# Side-chain edits in a minibinder against a phage tail protein

Target, phage tail protein: MAKSLKELALAKMSGFRHKIITVPEWDGVKVVLREPSGEGWLRWQEIAKSGADEEGEVSVSEKAHRNLCADVVLFIDVLCDTNKQPVFSVDEEDQVREIYGPVHSRLLKQALDLINSADEAREKSQPPA

Starting binder: SLSEAEIGERYFQLAMRMLYFAFRYKNGGDEEDREQIKKYLRRIRDFEKENGVSEEDLPAELQYVIKKYRKELQ

Every structure and every effect on binding described here is a computed prediction, not a measurement.

## The middle of binder helix 1

Candidate 1 makes the edits R17→V and Y20→K and is predicted to bind worse than the starting design, which remains the running best. Binder Y20 lies among target W41, W44, L74 and L112 and hydrogen-bonds to target D71. Lysine keeps these neighbours and forms a salt bridge with D71, but lacks the broad ring. Binder V17 loses the arginine's hydrogen bond to the backbone of target L112, and the binder shifts. Either edit could be responsible.

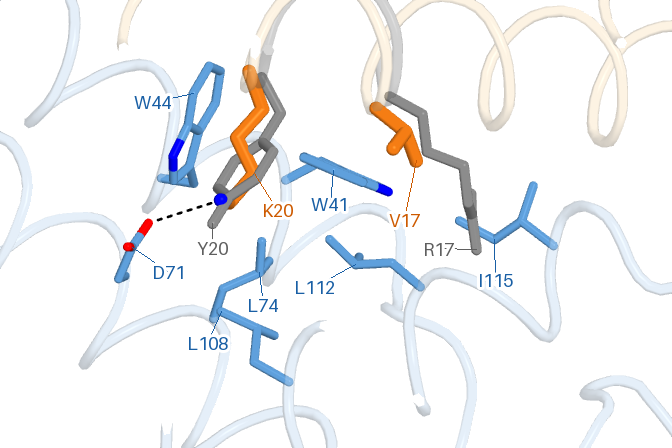
Binder edits Y20→K and R17→V, with old side chains in gray and new ones in orange, among target residues in blue, including W41, W44, D71 and L112. These views use one predicted model apiece and draw its polar contacts as dashes; the text goes by what most predictions agree on, which may be fewer bonds.

Candidate 2 combines Q13→H, L14→D, L19→R and K39→T, and the modelled interaction is essentially unchanged. Binder H13 preserves the glutamine's hydrogen bonds to target W41 and the P36 backbone. Binder D14 mostly gives up the leucine's contact with target I115, while binder R19 stays against target W44 and adds a hydrogen bond to target Q45. Binder position 39 has little contact to lose. Gains and losses may cancel, and the edits are not kept.

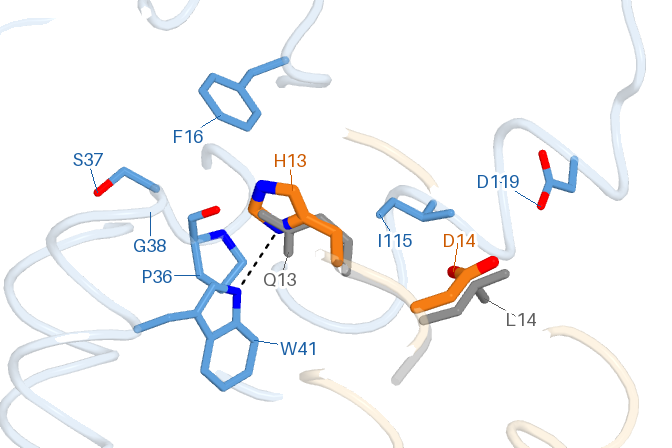
Binder edits Q13→H and L14→D near target F16, P36, W41 and I115.

Candidate 3, with R17→F alone, is expected to be a much weaker binder. The arginine lies along target W41, L112 and I115 and hydrogen-bonds to the L112 backbone. With phenylalanine, the binder cannot be placed reliably on the target. A rigid, wide ring may not fit where the flexible chain does.

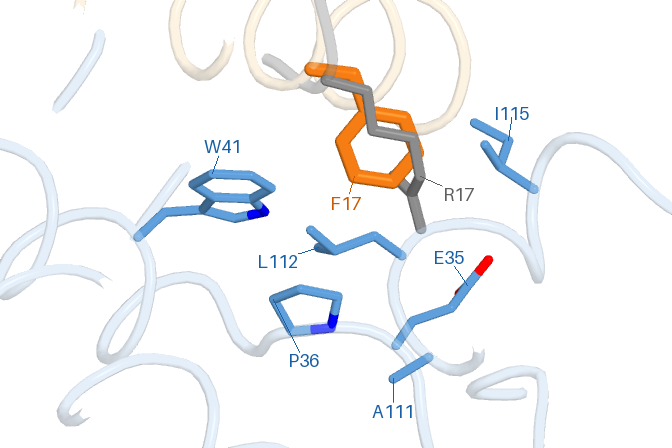
Binder edit R17→F beside target W41, L112 and I115.

Candidate 4 pairs M16→D with E61→K and is predicted to bind far worse. In the running best, binder M16 rests against target W41 and W44, and binder E61 forms a salt bridge with target K49. The edited complex is too uncertain to interpret. Burying a carboxylate against tryptophans and turning a salt bridge into a like-charge pair are both plausible costs.

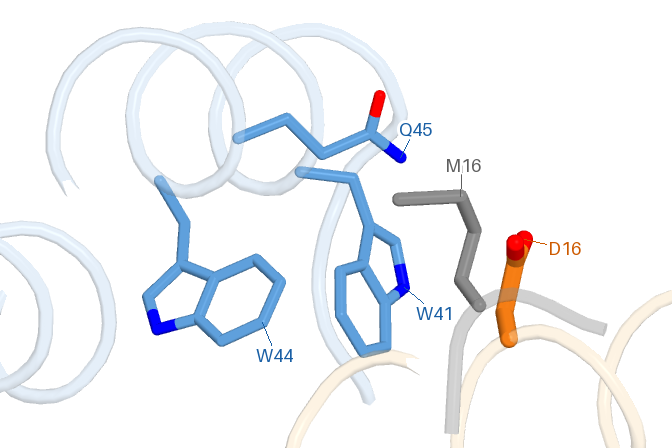
Binder edit M16→D beside target W41, W44 and Q45.

Candidate 5 carries only M16→R, and the modelled interaction gets much weaker. No dependable arrangement of the two proteins emerges. The methionine's contact with target W41 and W44 suggests why: these aromatic faces probably need a nonpolar partner and offer too little to compensate for burying a charge.

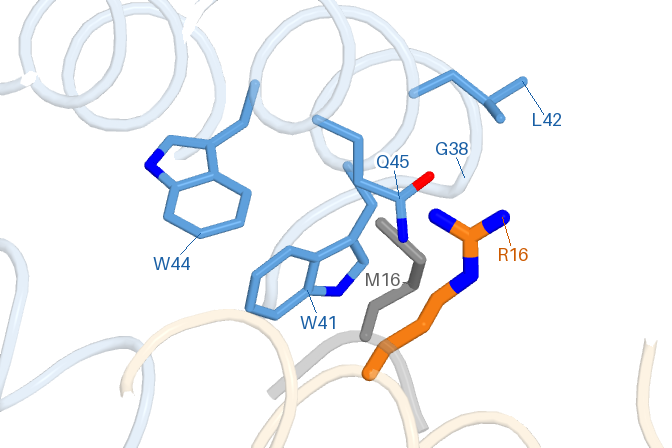
Binder edit M16→R near target W41, L42, W44 and Q45.

## Contacts around target W44 and L112 to N116

Candidate 6 introduces L19→H and R43→S and is predicted to bind far better. Binder H19 lies against target W44, as the leucine does. Binder S43 drops the arginine's glancing contacts with target N116, D119 and E120, and elsewhere binder R10 gains a hydrogen bond to the backbone of target I115. These small differences do not explain so large a gain, nor show which edit supplies it. Both edits enter the running best.

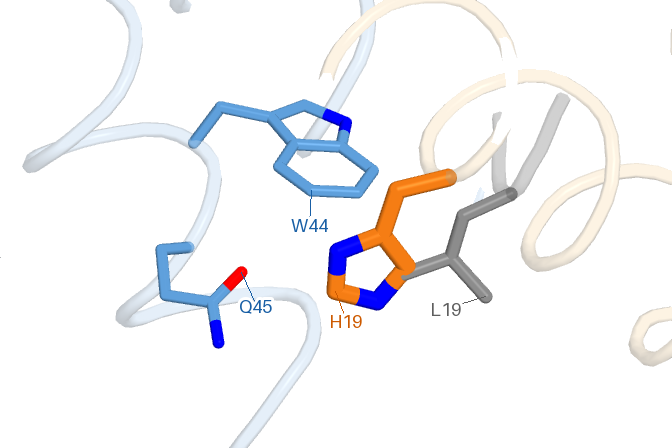
Binder edit L19→H beside target W44 and Q45.

Candidate 7 adds Y40→W and is expected to be a stronger binder. On binder helix 2, the tyrosine touches target I115 and hydrogen-bonds to target N116. Tryptophan gives up that bond but spreads across target L112, D113, I115 and N116, while binder F21 gains contact with target K109. The larger ring probably covers this surface more fully. This candidate becomes the running best.

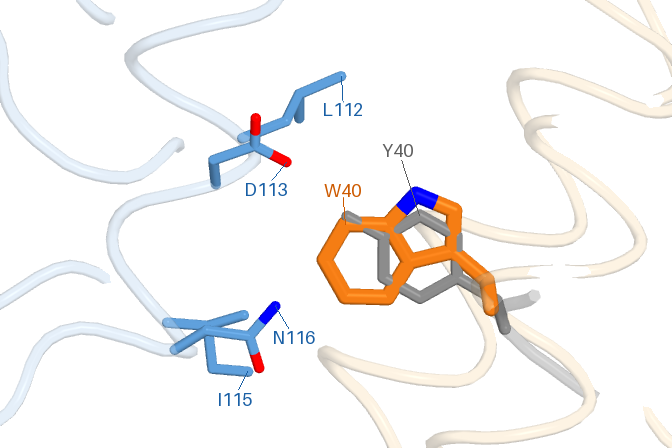
Binder edit Y40→W beside target L112, D113, I115 and N116.

With E6→N, R10→K, R17→M and E32→D, candidate 8 is predicted to bind much worse. Binder M17 keeps nonpolar contact with target L112 and I115 but loses the arginine's salt bridge to target E35 and its backbone hydrogen bond. The shorter binder D32 no longer pairs with target K109. Binder K10 hydrogen-bonds to the backbone of target N116, binder N6 makes no lasting contact, and the binder moves. The loss cannot be assigned to one edit.

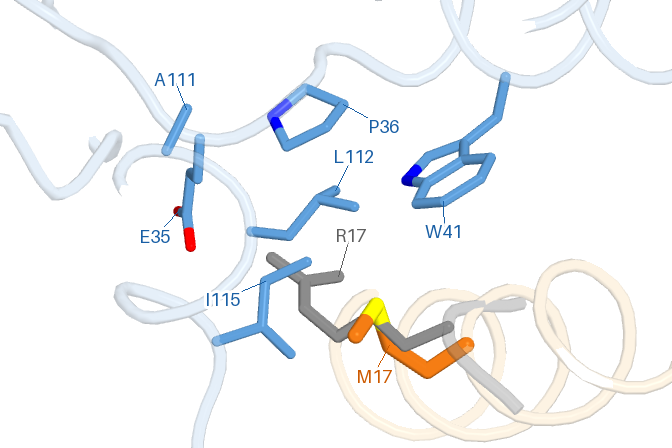
Binder edit R17→M among target E35, W41, L112 and I115.

Candidate 9 carries Q13→V, R17→W, K26→Y and W40→L, and its modelled interaction is far weaker. The edits remove the binder groups that bond to target W41 and E35 and shrink the ring covering target L112 to N116. Binder K26 only grazes target K63 beforehand. The new contacts cannot be read with confidence, though tryptophan at binder position 17 may share phenylalanine's difficulty in fitting.

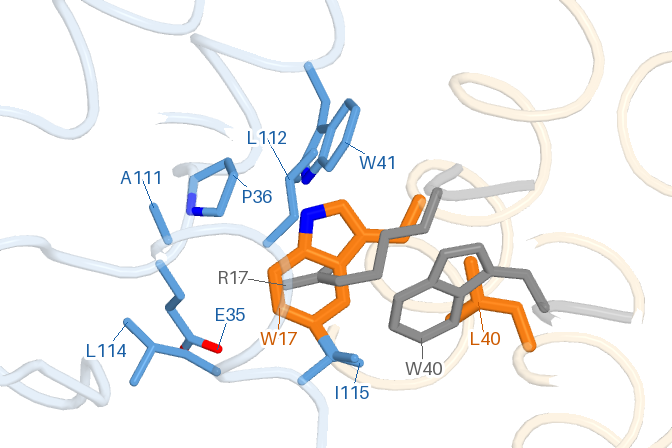
Binder edits R17→W and W40→L near target E35, W41, L112 and I115.

Candidate 10, with H19→D, F21→Y, E32→D and W40→Y, is expected to be a weaker binder. Binder D19 trades contact with target W44 for a salt bridge to target K49. Binder Y21 and D32 both lose target K109, and binder Y40 only brushes the surface that tryptophan covers. Undoing the edit of candidate 7 probably accounts for some of the decline.

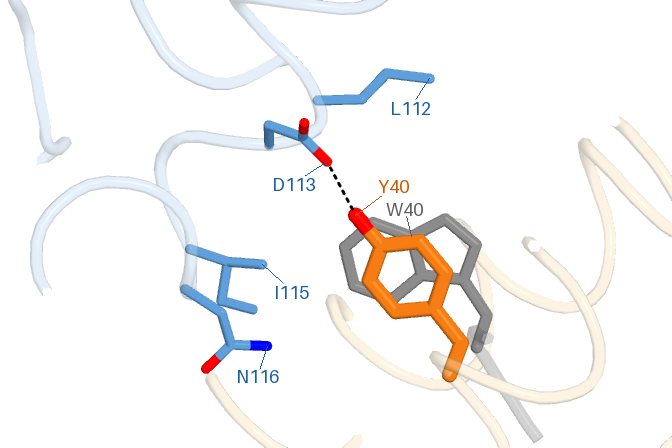
Binder edit W40→Y beside target L112, D113, I115 and N116.

## Binder helix 1 and its N-terminal turns

Candidate 11 combines R10→Y, Q13→M, M16→L and R17→Y and is predicted to bind far worse. Binder M13 loses the hydrogen bond to target W41, and binder L16 touches target Q45 in place of W44. Binder Y17 keeps nonpolar contacts but none of the arginine's polar ones, and the binder settles differently. A new hydrogen bond from binder Y10 to target D119 apparently cannot compensate.

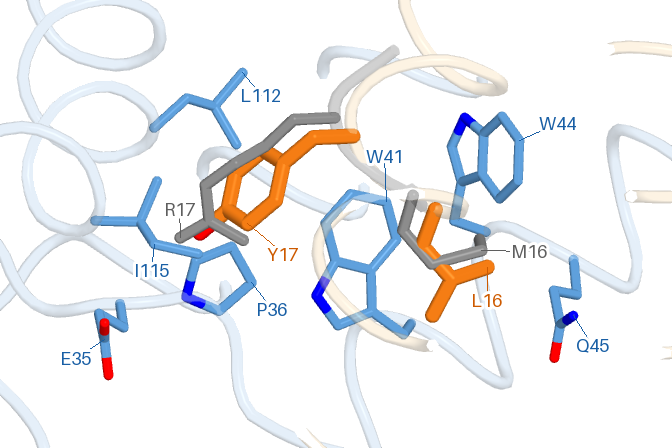
Binder edits R17→Y and M16→L near target W41, W44, Q45 and L112.

Candidate 12 makes the single edit F12→L and is predicted to bind about as well as the running best. The phenylalanine leans on target L5, L8 and A9, whereas leucine makes no lasting contact. A salt bridge also appears between binder E61 and target K49. The ring's contacts seem dispensable, but the edit is not carried forward.

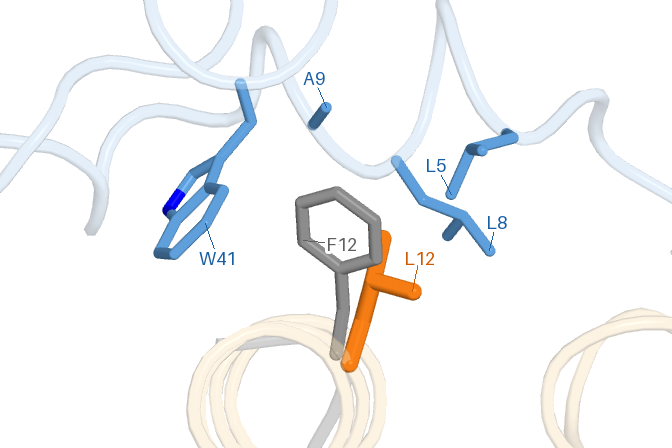
Binder edit F12→L near target L5, L8, A9 and W41.

In candidate 13, with G8→A, L14→K, M16→F and F23→V, the modelled interaction gets much weaker. Binder F16 reaches target L42 and Q45 as well as both tryptophans, and binder K14 exchanges contact with target I115 for a salt bridge to target D119. Binder V23 no longer reaches target A48, binder W40 loses target L112, and binder position 8 stays marginal. The lost nonpolar packing may outweigh the additions, although no edit is isolated.

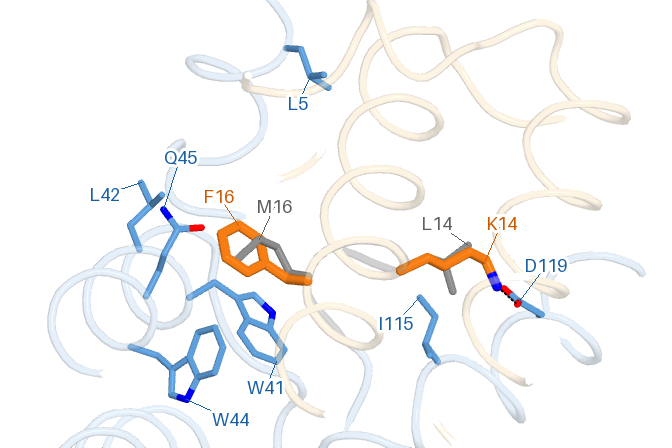
Binder edits M16→F and L14→K near target W41, W44, I115 and D119.

Candidate 14 carries R10→A alone and is expected to be a far weaker binder. Binder R10 sits close to the like charges of target R17 and R122, but it also lies against target I115, which alanine hardly reaches. Removing an apparent repulsion therefore does not help. The arginine's reach and hydrogen-bonding ability may matter more, though the lost contact explains the size of the drop only in part.

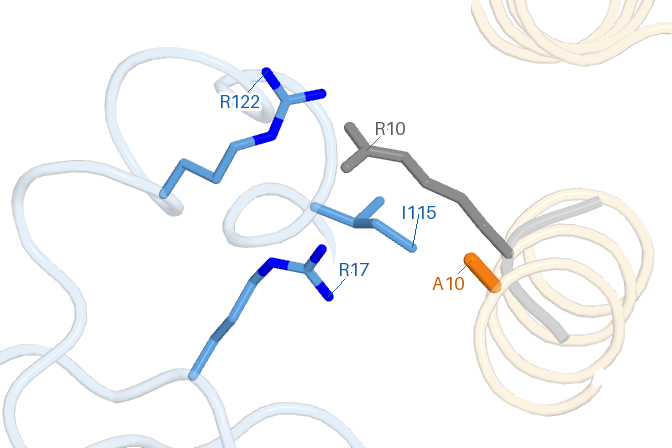
Binder edit R10→A near target R17, I115 and R122.

Candidate 15 pairs G8→N with L14→E and is predicted to bind worse. Binder N8 only skims target K3, and binder E14 still touches target I115. Elsewhere, binder Y20 loses target L108 and binder W40 loses target N116, while binder Q13 gains a hydrogen bond to the backbone of target P36. Charge beside I115 may be unfavorable, but candidate 2 tolerates aspartate there, so the cause is unclear.

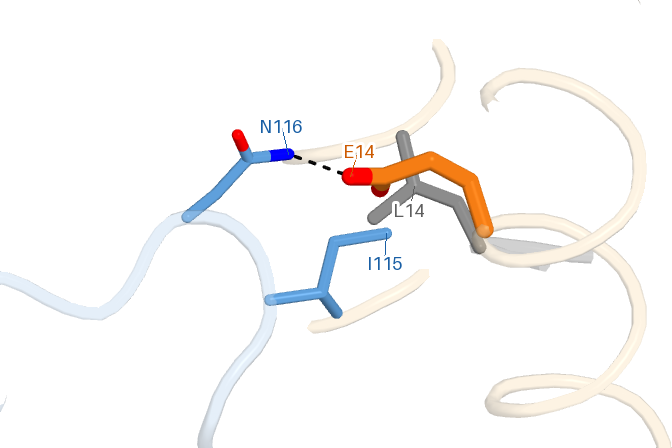
Binder edit L14→E beside target I115 and N116.

Candidate 16, with F12→E, leaves predicted binding about the same and is not kept. Like leucine, glutamate loses the ring's contacts with target L5, L8 and A9. That such different replacements are tolerated suggests that binder position 12 contributes little.

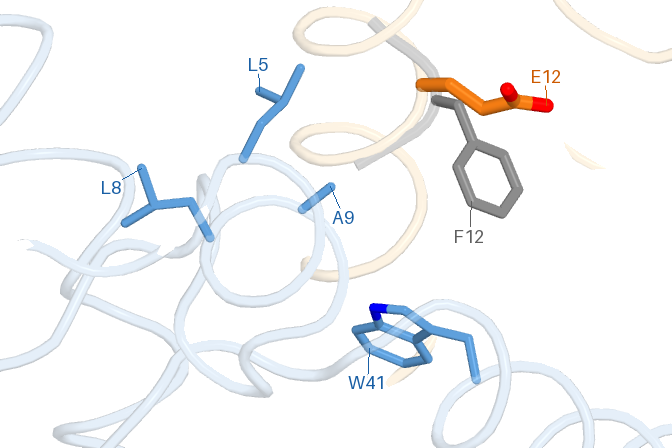
Binder edit F12→E near target L5, L8, A9 and W41.

## From target N67 across to E35

Candidate 17 brings together F12→P, L14→F, N27→W and W40→I, and the modelled interaction becomes far weaker. In the running best, binder N27 touches target K63 and hydrogen-bonds through its backbone to target N67, while binder L14 and W40 both meet target I115. The edited binder has no trustworthy placement. Proline may distort helix 1, and isoleucine probably covers less than tryptophan, but the effects cannot be separated.

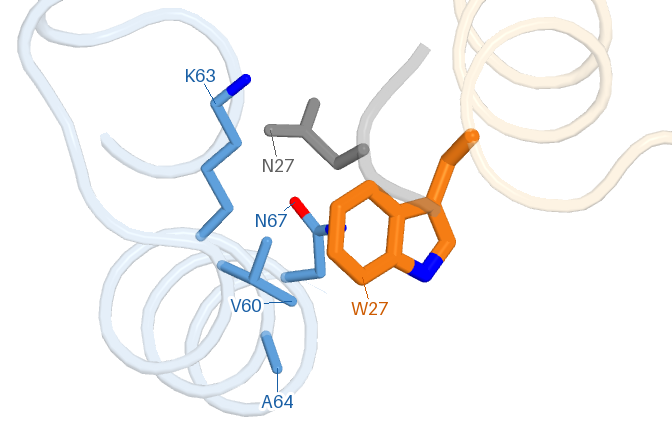
Binder edit N27→W near target V60, K63, A64 and N67.

Candidate 18 carries R17→V, F21→Y, G29→I and E72→K and is expected to be a stronger binder. Binder V17 sits against target W41, L112 and I115, and binder R10 takes over the salt bridge to target E35. In the binder's loop, I29 reaches target N67, where glycine makes no lasting contact. Binder Y21 has looser contact than phenylalanine with target K109 and L112, and binder K72 stays off the interface.

All four edits enter the running best, and none can be credited alone. Valine also appears in candidate 1, so its effect may depend on its surroundings, including an intact binder Y20.

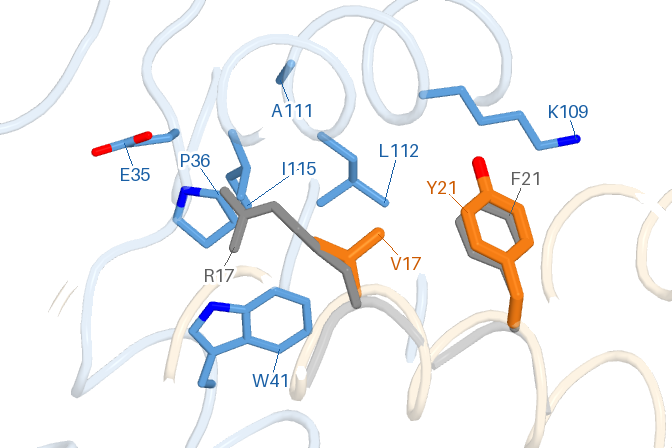
Binder edits R17→V and F21→Y near target E35, W41, K109, L112 and I115.

Candidate 19 combines R10→M with L58→Q and is predicted to bind much worse. Methionine can form neither the arginine's salt bridge to target E35 nor its hydrogen bond to the backbone of target I115. Binder L58, in a loop, only grazes target A2. The new complex is too uncertain to read, but candidate 14 makes the loss of binder R10 the likelier cause.

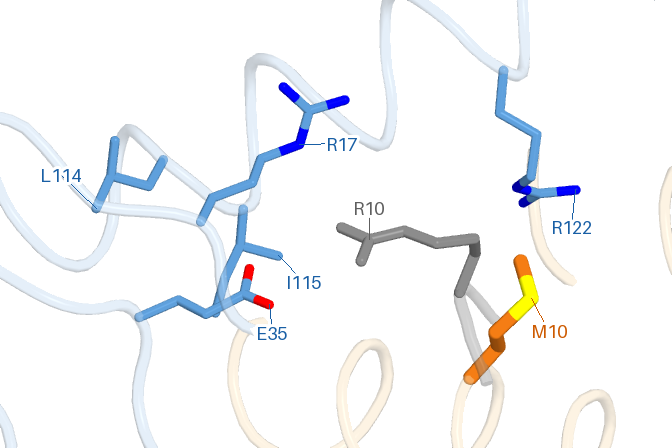
Binder edit R10→M near target R17, E35, I115 and R122.

## The interface as a whole

The overall best is candidate 18, which is predicted to bind far better than the starting design. It carries R17→V, L19→H, F21→Y, G29→I, Y40→W, R43→S and E72→K.

Final binder: SLSEAEIGERYFQLAMVMHYYAFRYKNGIDEEDREQIKKWLRSIRDFEKENGVSEEDLPAELQYVIKKYRKKLQ

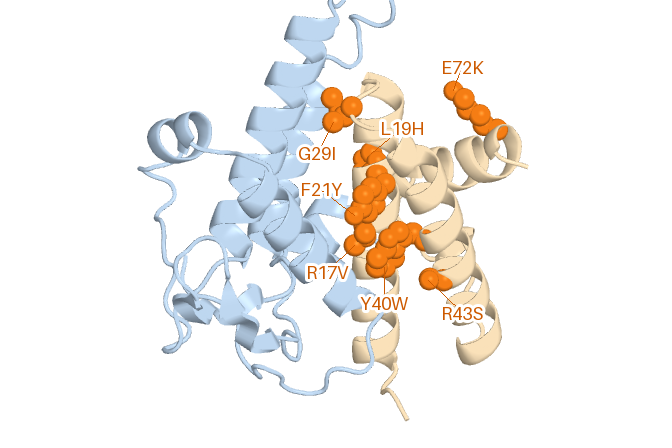
The final complex, with the target in pale blue, the binder in pale orange and side chains that differ from the start as orange spheres.

The predictions favor a helix that lays nonpolar side chains across target W41, W44, L112 and I115. On the binder, that means methionine at 16, leucine at 14, phenylalanine at 23, and a tyrosine at 20 that also hydrogen-bonds to target D71. Of these, only position 16 is tested alone. Binder position 17 accommodates arginine or, in suitable company, a compact valine. On helix 2, tryptophan is favored over tyrosine at 40, where it covers target L112 to N116.

Around this core, the predictions favor arginine at binder position 10, within reach of target E35 and the I115 backbone, despite nearby positive charges. Binder position 13 appears suited to glutamine or histidine, which can hydrogen-bond to target W41, and binder H19 and S43 are favored as a pair. Binder position 12 tolerates leucine or glutamate. The changes to avoid in the binder are a charge at 16, an aromatic ring at 17, a smaller side chain at 40 and the loss of arginine at 10.